# Fitting a nanobody to a CatB-related O-acetyltransferase

The nanobody covers a mostly helical surface of this bacterial O-acetyltransferase, where leucines and other nonpolar side chains lie among aspartates and glutamates.

Target sequence: MQLVDLLFYKVDDWFSLYPFVEVITDAYIGKEDTVIGDGAWIGMRAMIMPGITIGEGAIIASGAVVTKNVAPYTIVAGNPAQLVKTRFAQQIIDDLLALQLYEWPTDKFTKLQAFICAADIDILVEQALKYDLEHE

Starting nanobody: DVQLVESGGGLVQPGGSLRLSCAASESIFINDIFAWYRQGPGEQRELVAVIRTSGRTKYADSVKGRFTISRDNAKNMVYLLMSNLRPEDTAVYYCNRNAGSPWGQGTQVTVSS

All structures and outcomes here are computer predictions, not measurements. Residues are numbered sequentially along each chain, with no antibody numbering scheme. Mutations are always in the binder, and each mutant is built on and compared with the best design so far.

## Mutant 1

Q: Binder V50, in CDR2, packs on target L129, and K58 on target E126. What does V50G/K58R do?

A: It ranks far worse, with no reliable docked structure. Glycine plausibly leaves a hole over the leucine, though the arginine may share the blame.

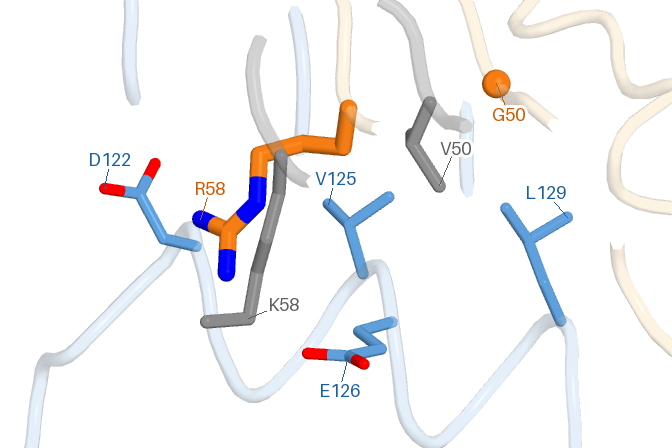
V50G/K58R near target D122, V125, E126 and L129, with old side chains gray, new ones orange and target residues blue. Throughout, dashed lines are the polar contacts of just the one model drawn; the description keeps to bonds found in a majority of the models.

## Mutant 2

Q: In CDR1, I33 touches target D95, A98, L99 and V125. In CDR3, N98 hydrogen-bonds to the backbone of target A98. How does I33V/N98D fare?

A: The ranking falls sharply, and the placement becomes uncertain. Valine may underfill the nonpolar patch, or the added charge may be unwelcome.

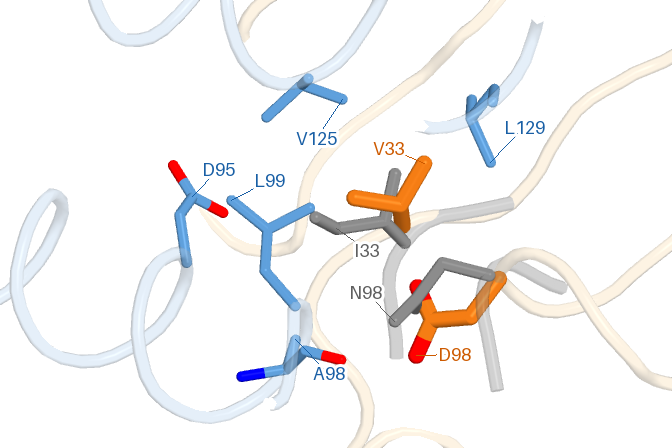
I33V/N98D, overlaid on the earlier design's pose, near target D95, A98, L99 and V125.

## Mutant 3

Q: I33 fills that same patch, while T53 packs on target D94 and hydrogen-bonds to target D95 through backbone and side chain. What about I33Y/T53Y?

A: This ranks far worse and finds no convincing position. Either ring could be too bulky.

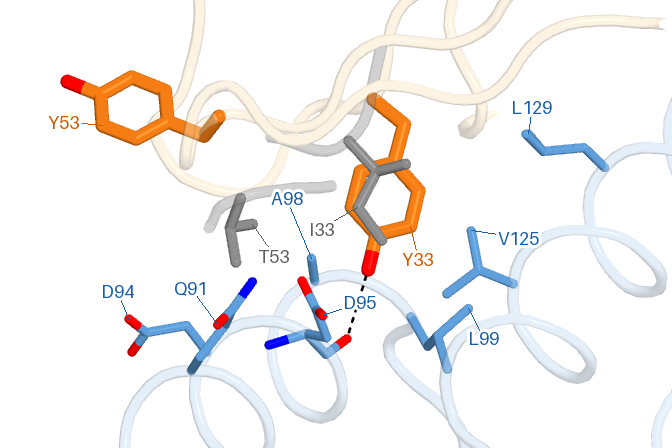
I33Y/T53Y near target D94, D95, A98 and V125.

## Mutant 4

Q: R52 packs on target D95 and I121 and forms salt bridges with target D95 and D122. A99 grazes target Q100. What follows from R52F/A99V?

A: The mutant ranks better and is carried forward. F52 lies against target D95, D122 and V125, and V99 against target Q100. Binder R56 picks up the bridge to target D95, although I33 loses target L99. Added nonpolar packing may pay off because a neighbour takes over the charge pairing.

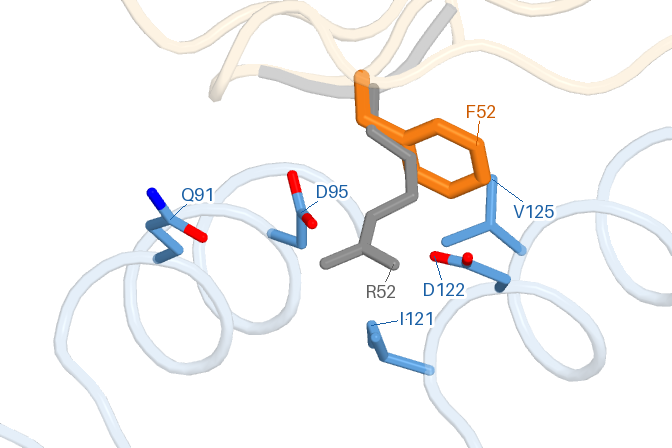
R52F near target D95, I121, D122 and V125.

## Mutant 5

Q: R56 now bridges target D95 and D122. N98 hydrogen-bonds to the backbone of target A98 and L99 and packs on target L99 and L129. Where does R56K/N98A land?

A: It ranks better and becomes the best design so far. K56 keeps only the bridge to target D122, the new alanine barely reaches the target, and binder K58 loses target E126. These losses do not explain the gain.

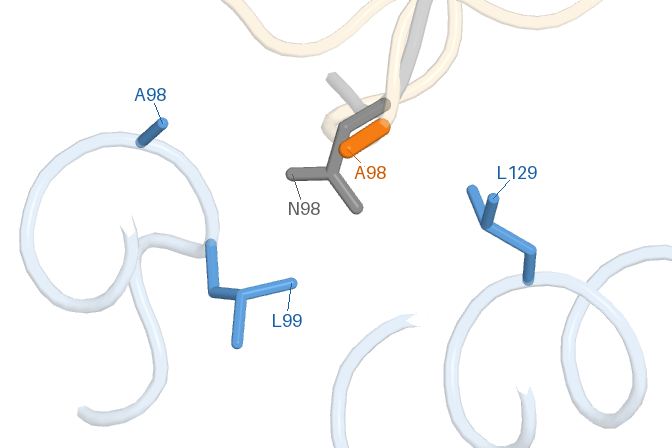
N98A near target A98, L99 and L129.

## Mutant 6

Q: D32 brushes target A98, A35 target L129, and S54 target Q91 and D95. What comes of D32I/A35W/S54Q?

A: The ranking hardly moves, so the mutations are dropped. I32 stays peripheral, W35 packs on target L129 and L133, and Q54 packs on target Q91 and hydrogen-bonds to target D94. Binder R45 gains contacts, but W103 loses target L133, so the changes may cancel.

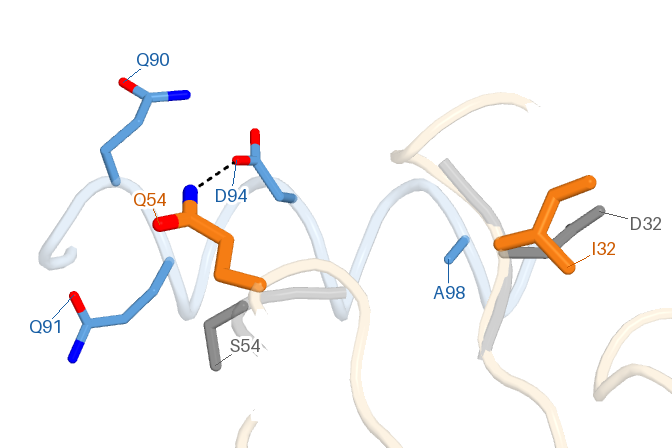
S54Q and D32I near target Q91, D94 and A98.

## Mutant 7

Q: F34 has no steady target contact, while T53 holds its two hydrogen bonds to target D95. What does F34I/T53V do?

A: It ranks about the same and is not kept. I34 also stays clear of the target. V53 retains the backbone bond and packs on target D94 and D95, suggesting that threonine's hydroxyl is dispensable.

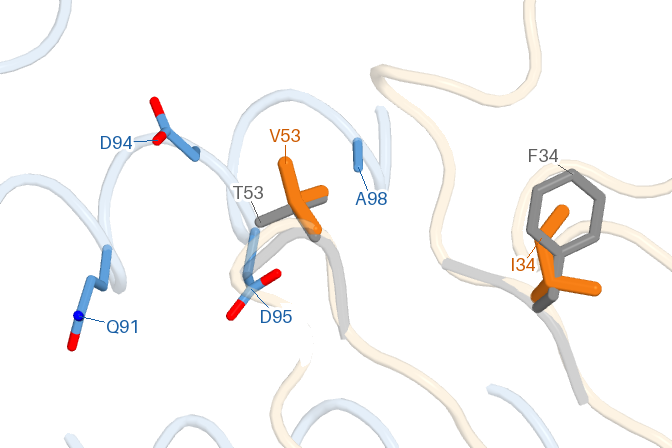
T53V/F34I near target Q91, D94, D95 and A98.

## Mutant 8

Q: N31 and A35 lightly touch target A98 and L129, respectively, and I33 sits on its nonpolar patch. How does N31R/I33N/A35G fare?

A: Far worse is where it ranks, without a dependable pose. A polar side chain against target L99 and V125 is a likely cause, though it is not tested alone.

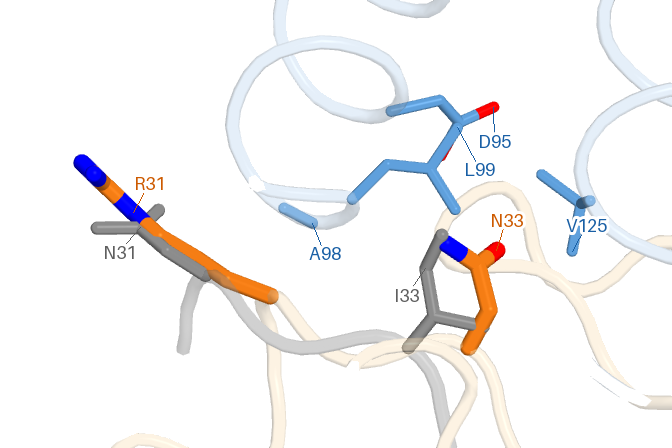
I33N and N31R near target D95, A98, L99 and V125.

## Mutant 9

Q: K56 and K58 both form salt bridges with target D122. What about K56R/K58N?

A: The two designs rank about level, and the lysines stay. R56 bridges target D95 and D122, while N58 barely reaches the latter. One new bridge may offset the lost one.

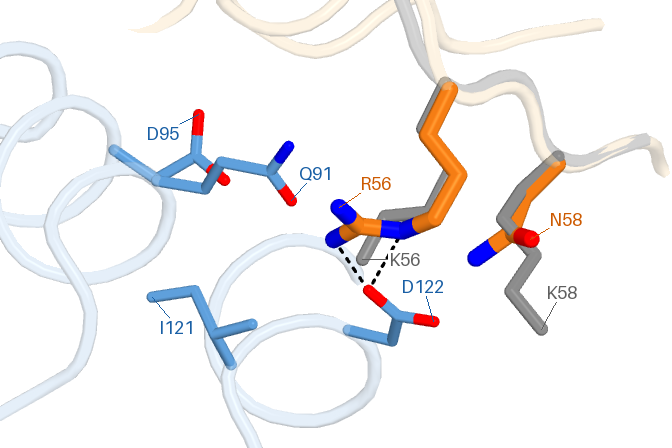
K56R/K58N near target D95, I121 and D122.

## Mutant 10

Q: T53 contacts target D94 and D95, S54 skims target Q91 and D95, and G100 has no steady partner. What follows from T53V/S54Q/G100P?

A: This ranks better, and all three are carried forward. V53 keeps the backbone bond to target D95, Q54 packs on target Q91 and hydrogen-bonds to target D94, and P100 rests on target D132. The first two mutations appeared in neutral mutants, which hints at a role for proline, perhaps in stiffening CDR3, without isolating it.

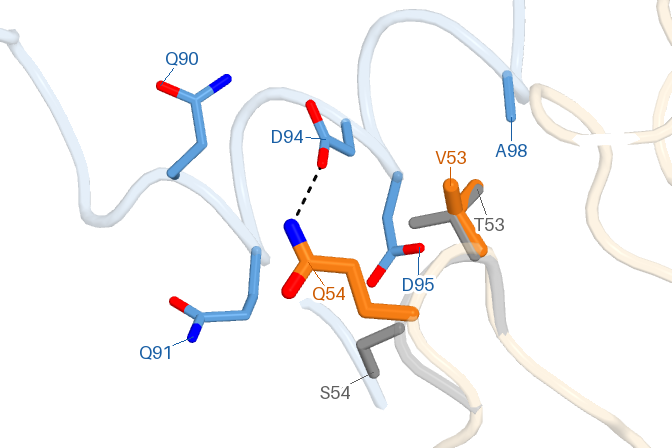
T53V and S54Q near target Q91, D94 and D95.

## Mutant 11

Q: F52 packs on target D95, D122 and V125, and V53 on target D94 and D95. Where does F52L/V53Y land?

A: It ranks far worse. L52 keeps the same partners, while Y53 retains the backbone bond but stops packing on target D95. As in mutant 3, tyrosine may fit poorly here.

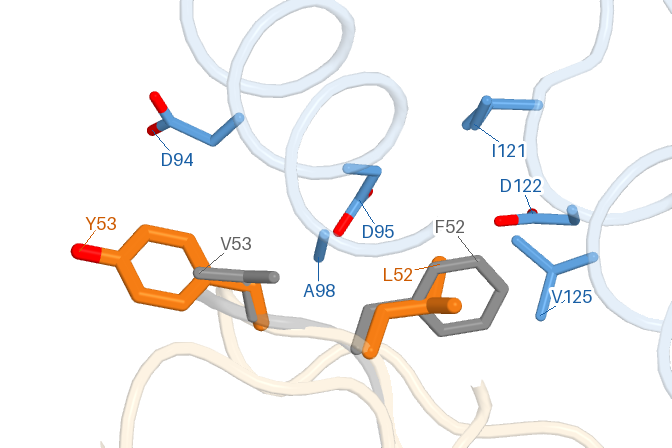
F52L/V53Y near target D94, D95, D122 and V125.

## Mutant 12

Q: V50 touches target L129, and F52 target D95, D122 and V125. What comes of V50I/F52L?

A: The ranking is essentially unchanged, and the best design so far stands. I50 extends to target V125 and E126, and L52 keeps phenylalanine's partners. This points toward V53Y as the trouble in mutant 11, unless I50 is compensating for the leucine.

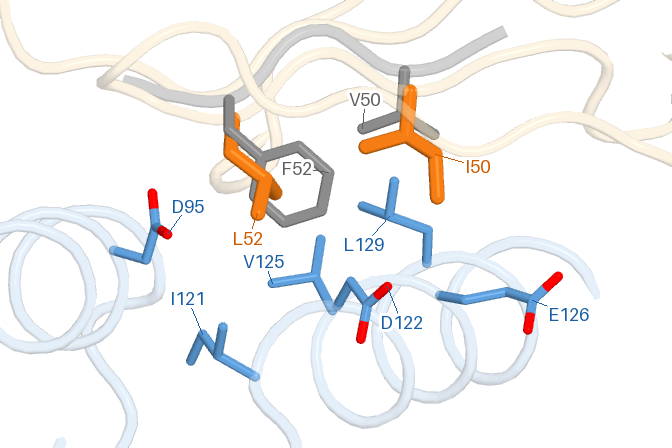
F52L/V50I near target D95, D122, V125, E126 and L129.

## Mutant 13

Q: Q54 packs on target Q91 and hydrogen-bonds to target D94, while V99 packs on target Q100. What does Q54S/V99P do?

A: The pair ranks worse. S54 still meets target Q91 but loses the hydrogen bond, and P99 touches target L99 and Q100. The lost bond or a second consecutive proline constraining the loop could be responsible.

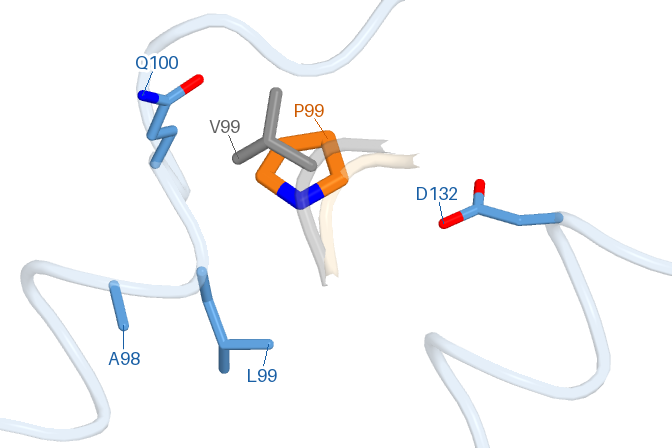
V99P near target L99, Q100 and D132.

## Mutant 14

Q: D32 grazes target A98, and the binder's own A98 grazes target A98, L99, L129 and D132. How does D32Y/A98D fare?

A: It ranks no better or worse and is set aside. Y32 remains marginal, while D98 packs on target A98 and hydrogen-bonds to the backbone of target L99. Aspartate seems tolerable here, casting suspicion on I33V in mutant 2, although the surrounding residues differ.

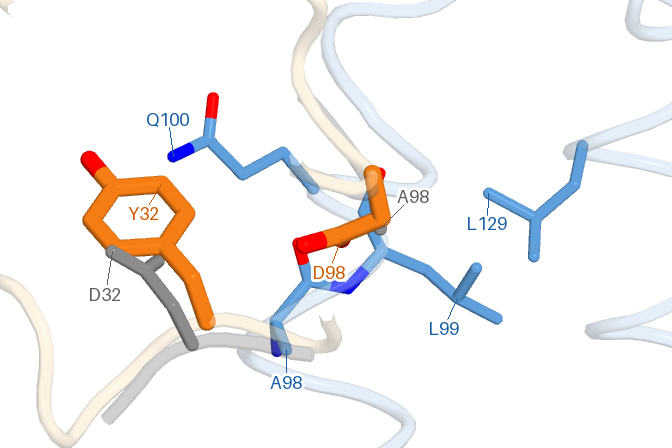
A98D/D32Y near target A98, L99, Q100 and L129.

## Mutant 15

Q: F52 covers target D95, D122 and V125, and P100 rests on target D132. What about F52W/P100N?

A: This one ranks worse. W52 also reaches target E126, as does binder K58, while N100 barely touches target D132. The bigger ring may crowd its neighbours, or the loop may miss proline's packing and rigidity.

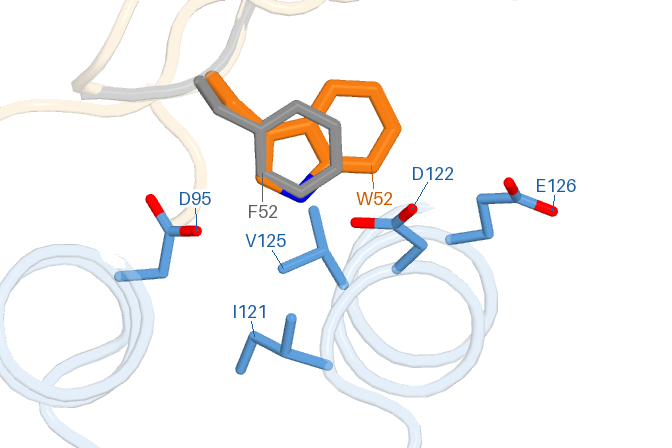
F52W near target D95, D122, V125 and E126.

## Mutant 16

Q: V50 packs on target L129, F52 on target D95, D122 and V125, and K56 bridges target D122. What follows from V50W/F52I/K56R?

A: The mutant ranks far worse. W50 touches target E126 and L129, I52 loses target D122, and R56 adds target Q91 and D95. Binder I33 and V53 both stop packing on target D95. Since R56 was tolerated earlier, disrupted packing at positions 50 and 52 is the likelier cause.

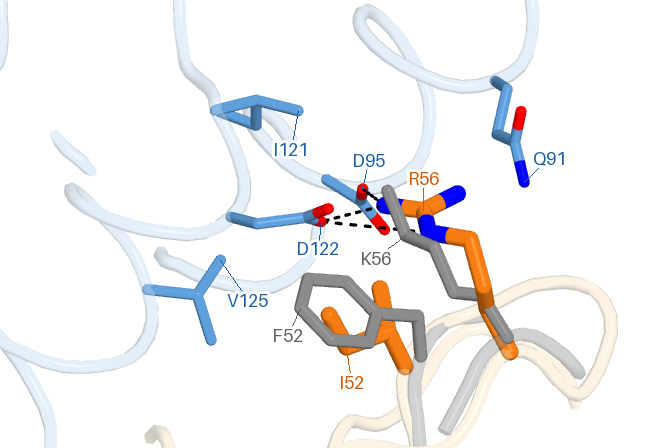
F52I and K56R near target Q91, D95, D122 and V125.

## Mutant 17

Q: I33 contacts target D95, A98, L99 and V125, V99 meets target Q100, and P100 meets target D132. Where does I33F/V99L/P100V land?

A: It ranks far worse. F33 trades target D95 for L129, L99 shifts to target L99 and D132, and V100 only brushes target Q100. An oversized ring, a rearranged CDR3 or both may be at fault.

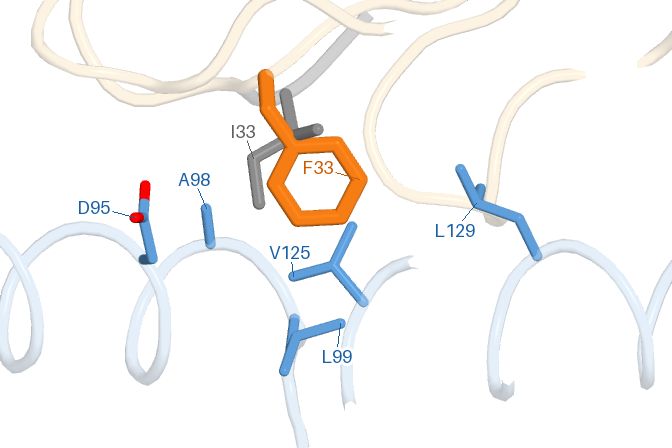
I33F near target D95, A98, L99, V125 and L129.

## What this target wants

The overall best is mutant 10, which carries R52F/T53V/S54Q/R56K/N98A/A99V/G100P. It ranks far better than the start, with a confidently predicted interface.

Final nanobody: DVQLVESGGGLVQPGGSLRLSCAASESIFINDIFAWYRQGPGEQRELVAVIFVQGKTKYADSVKGRFTISRDNAKNMVYLLMSNLRPEDTAVYYCNRAVPSPWGQGTQVTVSS

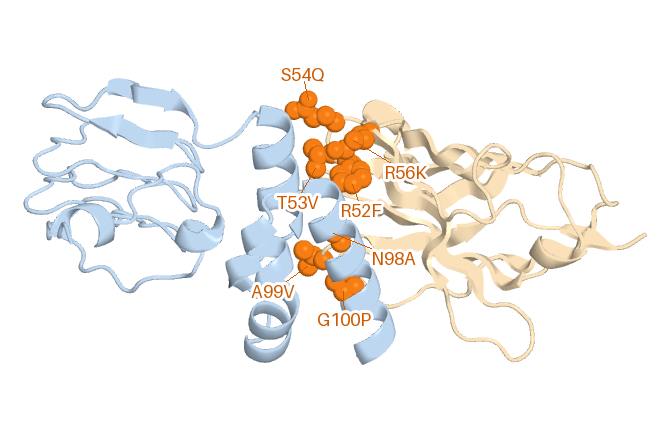
The final complex, with the target pale blue, the binder pale orange and side chains that differ from the start as orange spheres.

The predictions favor a closely fitted nonpolar centre: I33 over target A98, L99 and V125, valine or isoleucine at binder position 50 over target L129, and F52 against target V125. Leucine at 52 is tolerated alongside I50. Framework residues Y37, R45, L47 and W103, never mutated, cover target L129, K130, L133 and E136.

Around that centre, they favor a compact residue at 53 with its backbone bonded to target D95, Q54 reaching target D94, and positive charge at 56 facing target D122. In CDR3, V99 and P100 meet target Q100 and D132.

The predictions argue against replacing I33, placing tyrosine at 53, or using glycine or tryptophan at 50, although each was tried only alongside other mutations. Extra contacts alone do not reliably improve predicted binding.